# Interface changes in a minibinder against an Aeromicrobium polyketide cyclase family protein

The target was the Aeromicrobium protein annotated as "polyketide cyclase / dehydrase and lipid transport".

Target sequence: MPRTVVRYTTHLDAVDAFARVTDWERHRVPLTTITITPEGFTARTAVGPVGFDDPMHVTRWEPPHRADLQKQGRVIRGNATITVEPSGSGSGSVVTWDEDVSVIGVPRLLDPVVSRLLRLMVSTVLRRLMA

Starting binder sequence: SEEREELKAEVAAAFALMIIVQLRDAALRRRERRRRGGRGGRSEEEADAEDAARVRRSVRILLRGHRQMMQLIDN

Folding the sequences together gives this model.
């Protein structure tokens, strides 16, 4: 299963960084709407009637350092781990988004393409959130 | 600018994923039809043509949307 790891160093301390990265409705992704659910959230990426849902369950919640997500939909399979650690050189934190993901029913030859697209999306979202 | 190029890349990625999912959906419908013996009032050729038409319509919507968003980002 393709793995995507994105790291972003922020001036925020761990408590603030964790709170910001796990504020799901604050995730600003083009064409994507976030809807909060009792178990976590659903991200829908679409143009009009054309698109897909990516429902997520929060399976581990250990602020300010760790949250685990499990994908629950029929289109995208995988899980994600978000970790927040103090920066080693002073104040600030390092946020890591570690995600194993594939599109169900798509040949494995396309896994590198899917992984690159997701890496770009996650890295852009993290940059926006942590700015 | 770098921010503009980054946004364009992110948008392109989202459209690519939506297109991949459309192709995947058509392939899964075809596979499910074959598994079930797919004779519910029409031939396999008719069902394949309907899937292709559905994919073409969806991709047209996506390509138009992509073009419109690229124009907005450039302006």
């Amino acid at each position: 299963m393709p793995r995507t790891v994105v790291r972003y160093t922020t001036h925020l301390d761990a408590v603030d960084a964790f709170a910001r990265v796990t504020d799901w409705e604050r995730h600003r992704v083009p064409l994507t709407t976030i809807t909060i659910t009792p178990e976590g959230f659903t991200a829908r990426t679409a143009v009009g009637p054309v698109g897909f849902d990516d429902p997520m369950h929060v399976t581990r919640w250990e602020p300010p350092h760790r949250a685990d997500l499990q994908k629950q939909g029929r289109v995208i399979r995988g899980n994600a781990t978000i970790t927040v650690e103090p920066s080693g050189s002073g104040s600030g934190s390092v946020v890591t988004w570690d995600e194993d993901v594939s599109v169900i029913g798509v040949p494995r030859l396309l896994d590198p393409v899917v992984s690159r697209l997701l890496r770009l999306m996650v890295s852009t979202v993290l940059r926006r959130l942590m700015a | 600018s770098e921010e503009r190029e980054e946004l364009k890349a992110e948008v392109a990625a989202a459209f690519a994923l939506m297109i991949i999912v459309q192709l995947r959906d058509a392939a899964l419908r075809r596979r499910e039809r074959r598994r079930r013996g797919g004779r519910g009032g029409r031939s396999e050729e008719e069902a394949d043509a309907e899937d292709a038409a559905r994919v073409r319509r969806s991709v047209r919507i996506l390509l138009r949307g992509h073009r419109q968003m690229m124009q907005l980002i450039d302006n």

All structures and binding changes described here were computational predictions, not experimental observations.

## The centre of the first helix

The first design introduced Ala16→Thr and Leu17→Phe into the binder's first helix and was predicted to impair binding severely. Thr16 kept alanine's contact with target Leu117, while Phe17 stayed against target Phe52 but exchanged Leu118 for Ile76 and Val103. Threonine's poor helix propensity or the ring's bulk may have contributed, but their effects were not separated. The starting sequence remained the parent, the best design so far and the basis for further changes.

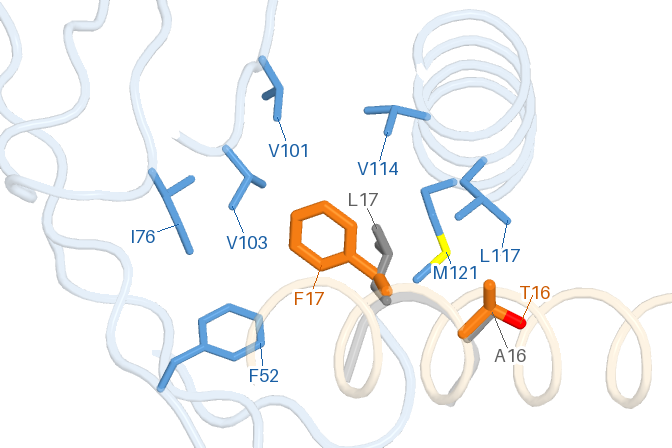
Leu17→Phe and Ala16→Thr near target Phe52, Ile76, Val103 and Leu117, with old side chains gray, new ones orange and target residues blue. Each close-up shows one of several predicted models, with close polar atoms joined by dashes; some don't hold up in repeat predictions, and the text doesn't count them.

With Met18→Gln, Ile20→Ser and Gln22→Val, the next design greatly underperformed in silico. In the parent, Met18 lay across target Thr45, Ala46, Val47, Gly51 and Phe52, Gln22 met Val50, and Ile20 made only glancing contacts. The altered binder could not be placed reliably, so its contacts were unknown, although making two hydrophobic positions polar was a plausible cause.

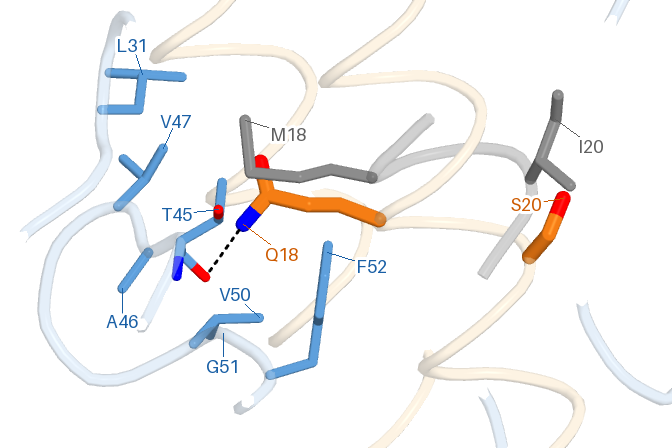
Met18→Gln and Ile20→Ser, shown with target Thr45, Val47, Val50 and Phe52.

Combining Leu7→Glu, Glu10→Leu and Met18→Leu improved the modelled interface. Glu7 formed a salt bridge with target Arg128, which leucine had only grazed, and binder Glu6 also reached that arginine. Leu10 gave up its predecessor's bridge but added target Met121 to Pro30 and Thr124. Leu18 retained target Thr45, Ala46 and Phe52. Relocating the charge may have freed position 10 for nonpolar packing, though no change could be credited alone. All three were carried forward.

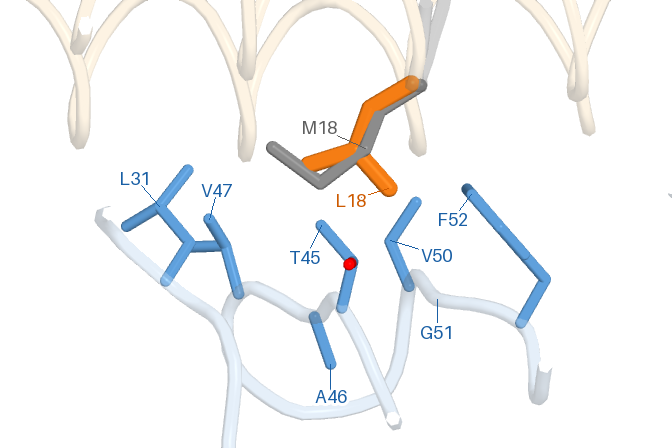
Met18→Leu beside target Thr45, Ala46, Val47 and Phe52.

## The target's Pro30 loop and C-terminal helix

Glu7→Leu with Leu10→Thr left predicted binding essentially unchanged, and the parent was kept. Binder positions 6 and 7 both lost their salt bridges to target Arg128. Thr10 preserved leucine's packing partners and added a hydrogen bond to target Thr124, which may have offset the loss.

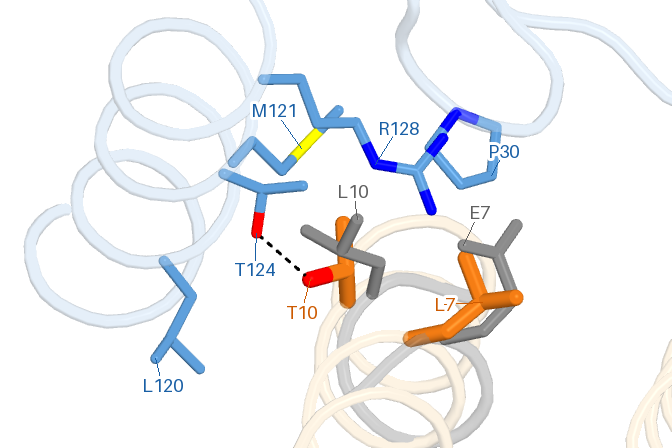
Leu10→Thr and Glu7→Leu near target Pro30, Met121, Thr124 and Arg128.

The design carrying Ala14→Gln and Phe15→Val outperformed the parent in silico. Whereas Ala14 had rested only on target Leu31, Gln14 also reached Val29 and Thr45 and hydrogen-bonded to Thr32 and the Leu31 backbone. Val15 largely surrendered phenylalanine's contacts with target Leu31 and Val47. An amide on a flexible arm probably suited the loop's polar groups, although the two changes were not separated. This design became the parent.

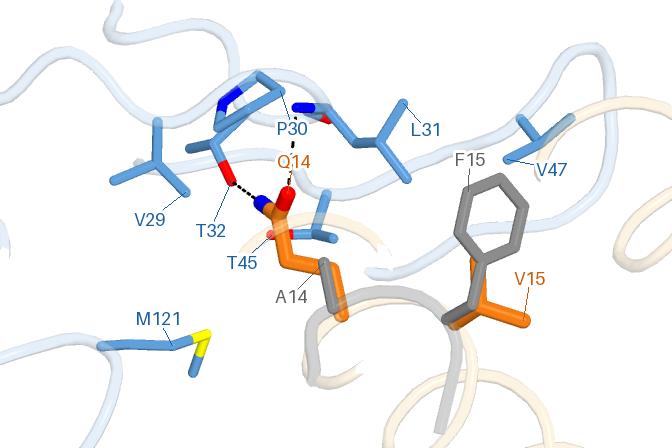
Ala14→Gln and Phe15→Val beside target Val29, Leu31, Thr32, Thr45 and Val47.

Restoring two starting residues through Glu7→Leu and Leu10→Glu made no appreciable difference in silico, and neither change was retained. The bridges from binder Glu6 and Glu7 to target Arg128 disappeared, but Glu10 supplied its own while still touching Pro30, Met121 and Thr124. The arginine apparently could be paired from more than one position.

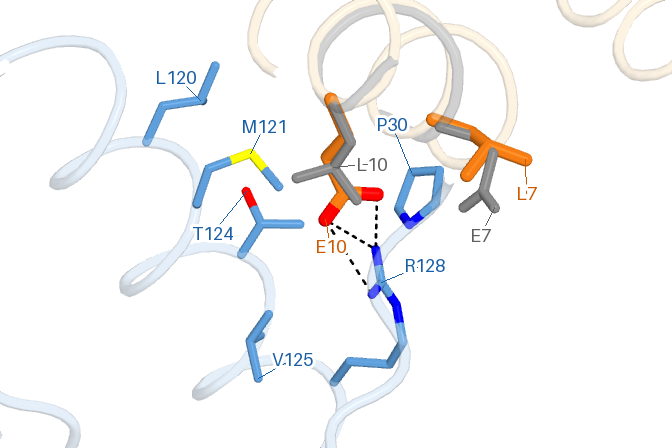
Leu10→Glu and Glu7→Leu with target Pro30, Met121, Thr124 and Arg128.

## The hydrophobic face and its margins

The modelled interface deteriorated sharply with Glu7→Asp, Val21→Ala and Gly65→Glu. Asp7 kept the bridge to target Arg128 but left Pro30. Ala21 no longer reached target Val75, and binder Leu17 lost its contact with Phe52. On the binder's second helix, Glu65 pressed against target Val47, which glycine had scarcely touched. Thinner hydrophobic packing and a charge beside a nonpolar residue were both possible causes.

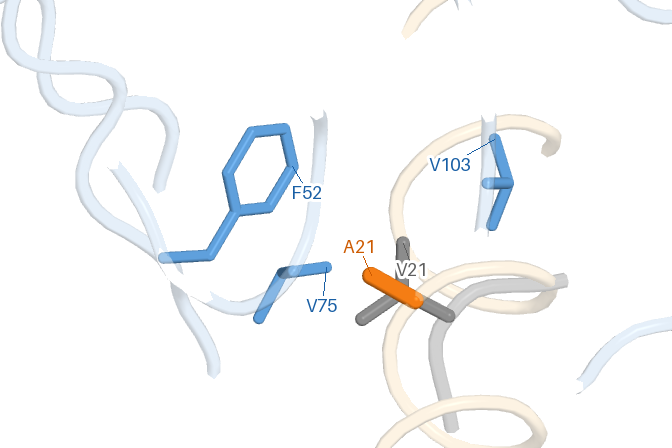
Val21→Ala facing target Phe52, Val75 and Val103.

A design with Glu6→Ile and Val11→Thr roughly matched the parent in silico and did not replace it. Ile6 traded salt bridges with target Arg127 and Arg128 for packing against Leu120 and Thr124, while Thr11 loosened the contact with Pro30. Binder Glu3 took over both arginines, again suggesting that neighbouring acids could substitute for one another.

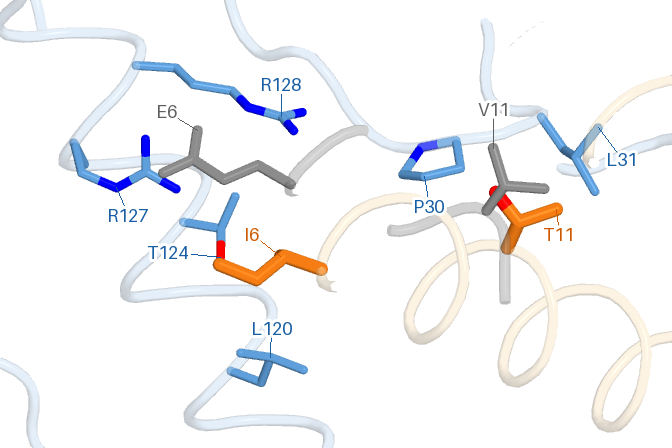
Glu6→Ile and Val11→Thr near target Pro30, Leu120, Thr124, Arg127 and Arg128.

Ile20→Ser and Asp25→Arg were together predicted to have little effect on binding, so the parent stood. Ser20 lost isoleucine's contacts with target Val106 and Val114. Arg25, at a position previously without a stable partner, hydrogen-bonded to the backbone of target Gly51. Either that bond compensated or the packing at position 20 mattered little.

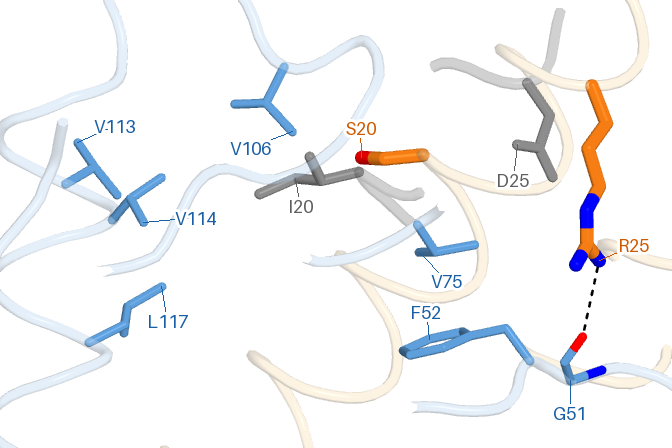
Ile20→Ser and Asp25→Arg with target Gly51, Val106 and Val114.

Arg24→Gln paired with Ile61→Phe was predicted to impair binding. Arg24 had hydrogen-bonded to the backbones of target Arg74 and Ile104 while lying against Val75, Gly105 and Val106, and the shorter glutamine kept only Gly105. Phe61 added target Val47 to Pro49 and Val50. The lost arginine seemed the likelier cause, since its reach and multiple donors allowed it to link two target loops.

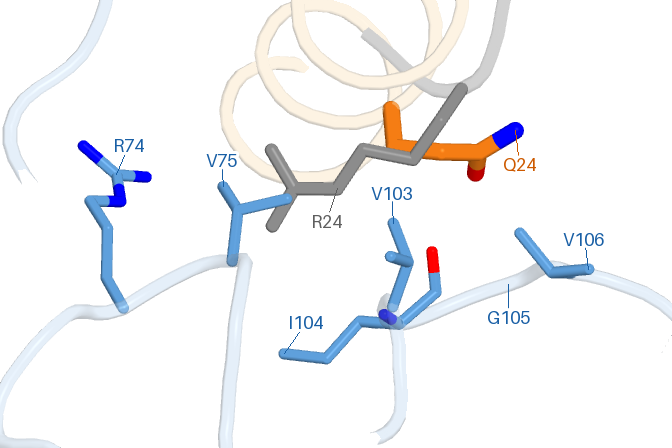
Arg24→Gln among target Arg74, Val75, Ile104, Gly105 and Val106.

With Glu3→Pro, Leu10→Ala and Gly65→Ala, the modelled interface held level, and the changes were set aside. Position 3 had been marginal and now had no lasting contact. Ala10 lost target Met121 but kept Pro30 and Thr124, while Ala65 gained Val47. A large side chain thus appeared unnecessary at position 10, at least in this combination.

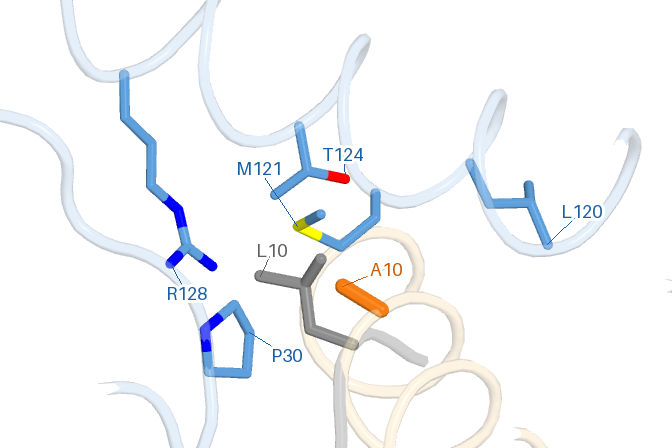
Leu10→Ala near target Pro30, Met121 and Thr124.

## The target's Phe52 strand and neighbouring loops

The combination of Val11→Met, Leu18→Ile and Leu62→Trp underperformed by a wide margin in silico. Met11 lost target Pro30, Ile18 kept only Phe52, and binder Leu17 lost its own contact with that ring. Trp62 extended beyond target Val47 and Val50 onto Leu31, Thr45 and Ala46 and bonded to the Val50 backbone. Because Leu18 had covered Thr45 and Ala46, the indole may have displaced useful packing by the first helix.

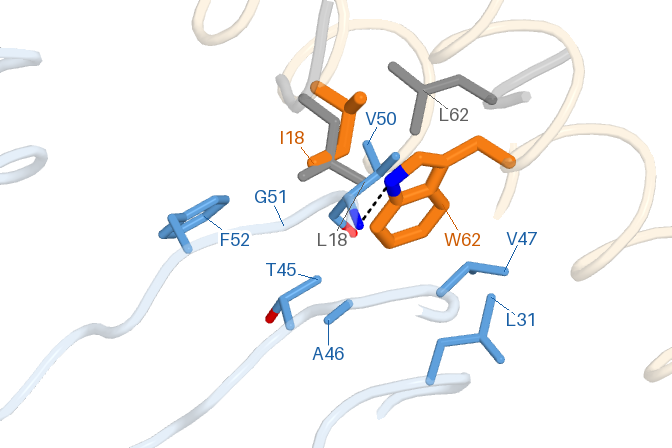
Leu62→Trp and Leu18→Ile against target Leu31, Thr45, Ala46, Val47, Val50 and Phe52.

Predicted binding stayed about the same after Leu10→Met, Gln14→Ala and Leu17→Phe, and the parent was retained. Met10 kept leucine's partners, whereas Ala14 lost glutamine's hydrogen bonds and most of its packing. Phe17 added target Ile76, Val103 and Leu117 to Phe52, perhaps balancing that loss. Phenylalanine was therefore tolerated here, suggesting that the first design's decline involved Thr16 or the different surrounding sequence.

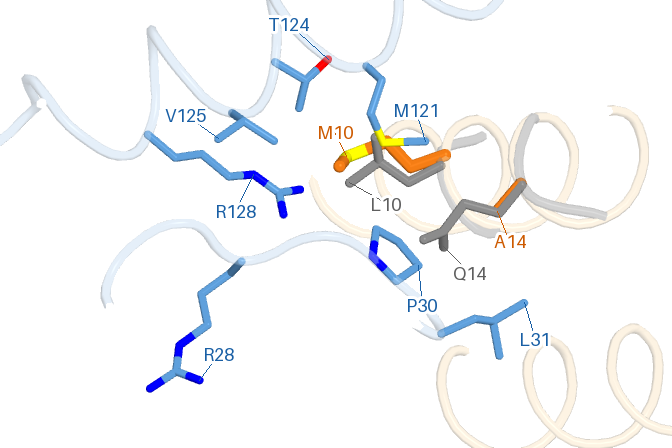
Leu10→Met and Gln14→Ala beside target Pro30, Leu31, Met121 and Thr124.

Glu7→Tyr, Gln22→Phe and Arg24→Gln together caused a large deterioration of the modelled interface. Tyr7 lacked the bridge to target Arg128, and Phe22 added Phe52 to the existing Val50 contact. Gln24 touched target Val103, Gly105 and Val106 but made neither of arginine's backbone bonds. Both designs containing Gln24 had fallen behind, which supported a role for those bonds without isolating it.

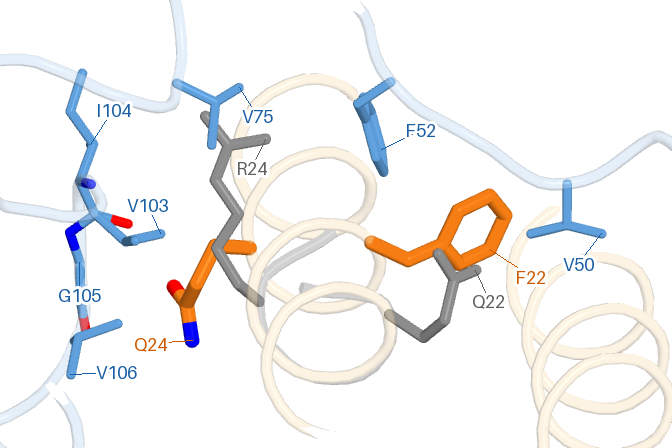
Arg24→Gln and Gln22→Phe near target Val50, Phe52, Ile104, Gly105 and Val106.

The design with Leu18→Gln and Gln22→Ile underperformed in silico. Gln18 held target Thr45 and Phe52 but lost Ala46 and Gly51, while Ile22 met Val50 as glutamine had. Binder Gln14 also slipped from target Leu31 toward Pro30. A polar amide probably suited this largely nonpolar patch poorly, consistent with the earlier design containing Gln18.

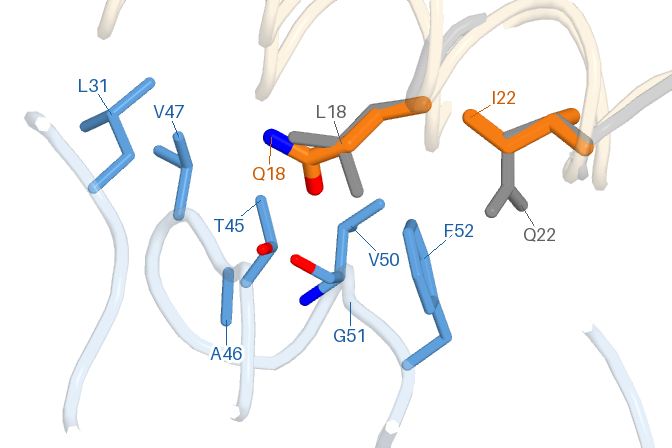
Leu18→Gln and Gln22→Ile over target Thr45, Ala46, Val50, Gly51 and Phe52.

Introducing Gln14→Trp and Ile61→Met was predicted to impair binding. Trp14 kept glutamine's packing partners and added target Met121, but replaced the hydrogen bonds to Leu31 and Thr32 with a bond to the Pro30 backbone. Met61 retained target Pro49 and lost Val50. Either the altered bonding or the reduced second-helix packing could have outweighed the new contact.

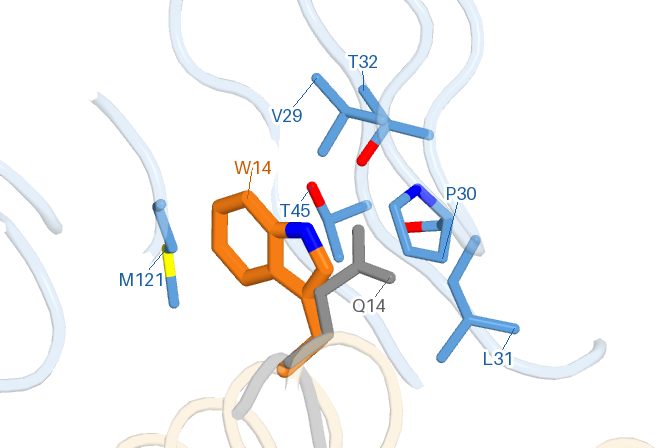
Gln14→Trp beside target Val29, Pro30, Leu31, Thr32 and Met121.

## The interface as a whole

The best design overall carried Leu7→Glu, Glu10→Leu, Ala14→Gln, Phe15→Val and Met18→Leu. It outperformed the starting binder in silico, and its interface was predicted with confidence.

Final binder sequence: SEEREEEKALVAAQVALLIIVQLRDAALRRRERRRRGGRGGRSEEEADAEDAARVRRSVRILLRGHRQMMQLIDN

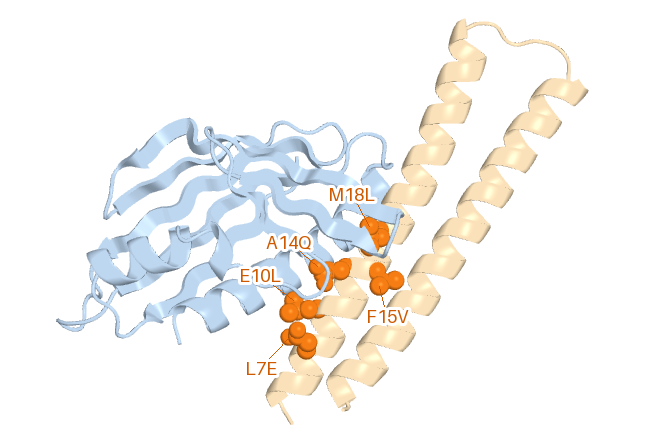
The final complex, with the target pale blue, the binder pale orange and side chains that differ from the start as orange spheres.

The predictions favored a hydrophobic centre, with binder Leu17, Leu18 and Val21 around target Phe52 and Ile61 and Leu62 against target Val50. Hydrogen-bonding side chains flanked it: Arg24 reached the backbones of target Arg74 and Ile104, and Gln14 engaged target Leu31 and Thr32, although its loss was tolerated in a design containing Phe17. Acidic residues near target Arg127 and Arg128 appeared useful, but their placement was flexible, and binder position 10 accepted varied side chains.

The predictions disfavored designs with glutamine or isoleucine at binder position 18, alanine at 21, glutamine at 24, tryptophan at 14 or 62, threonine at 16 or glutamate at 65. Each of these arrived with other changes, so the individual cautions remained inferences. Overall, the predictions favored preserving the central packing and the arginine's backbone bonds over adding contacts with bulkier side chains.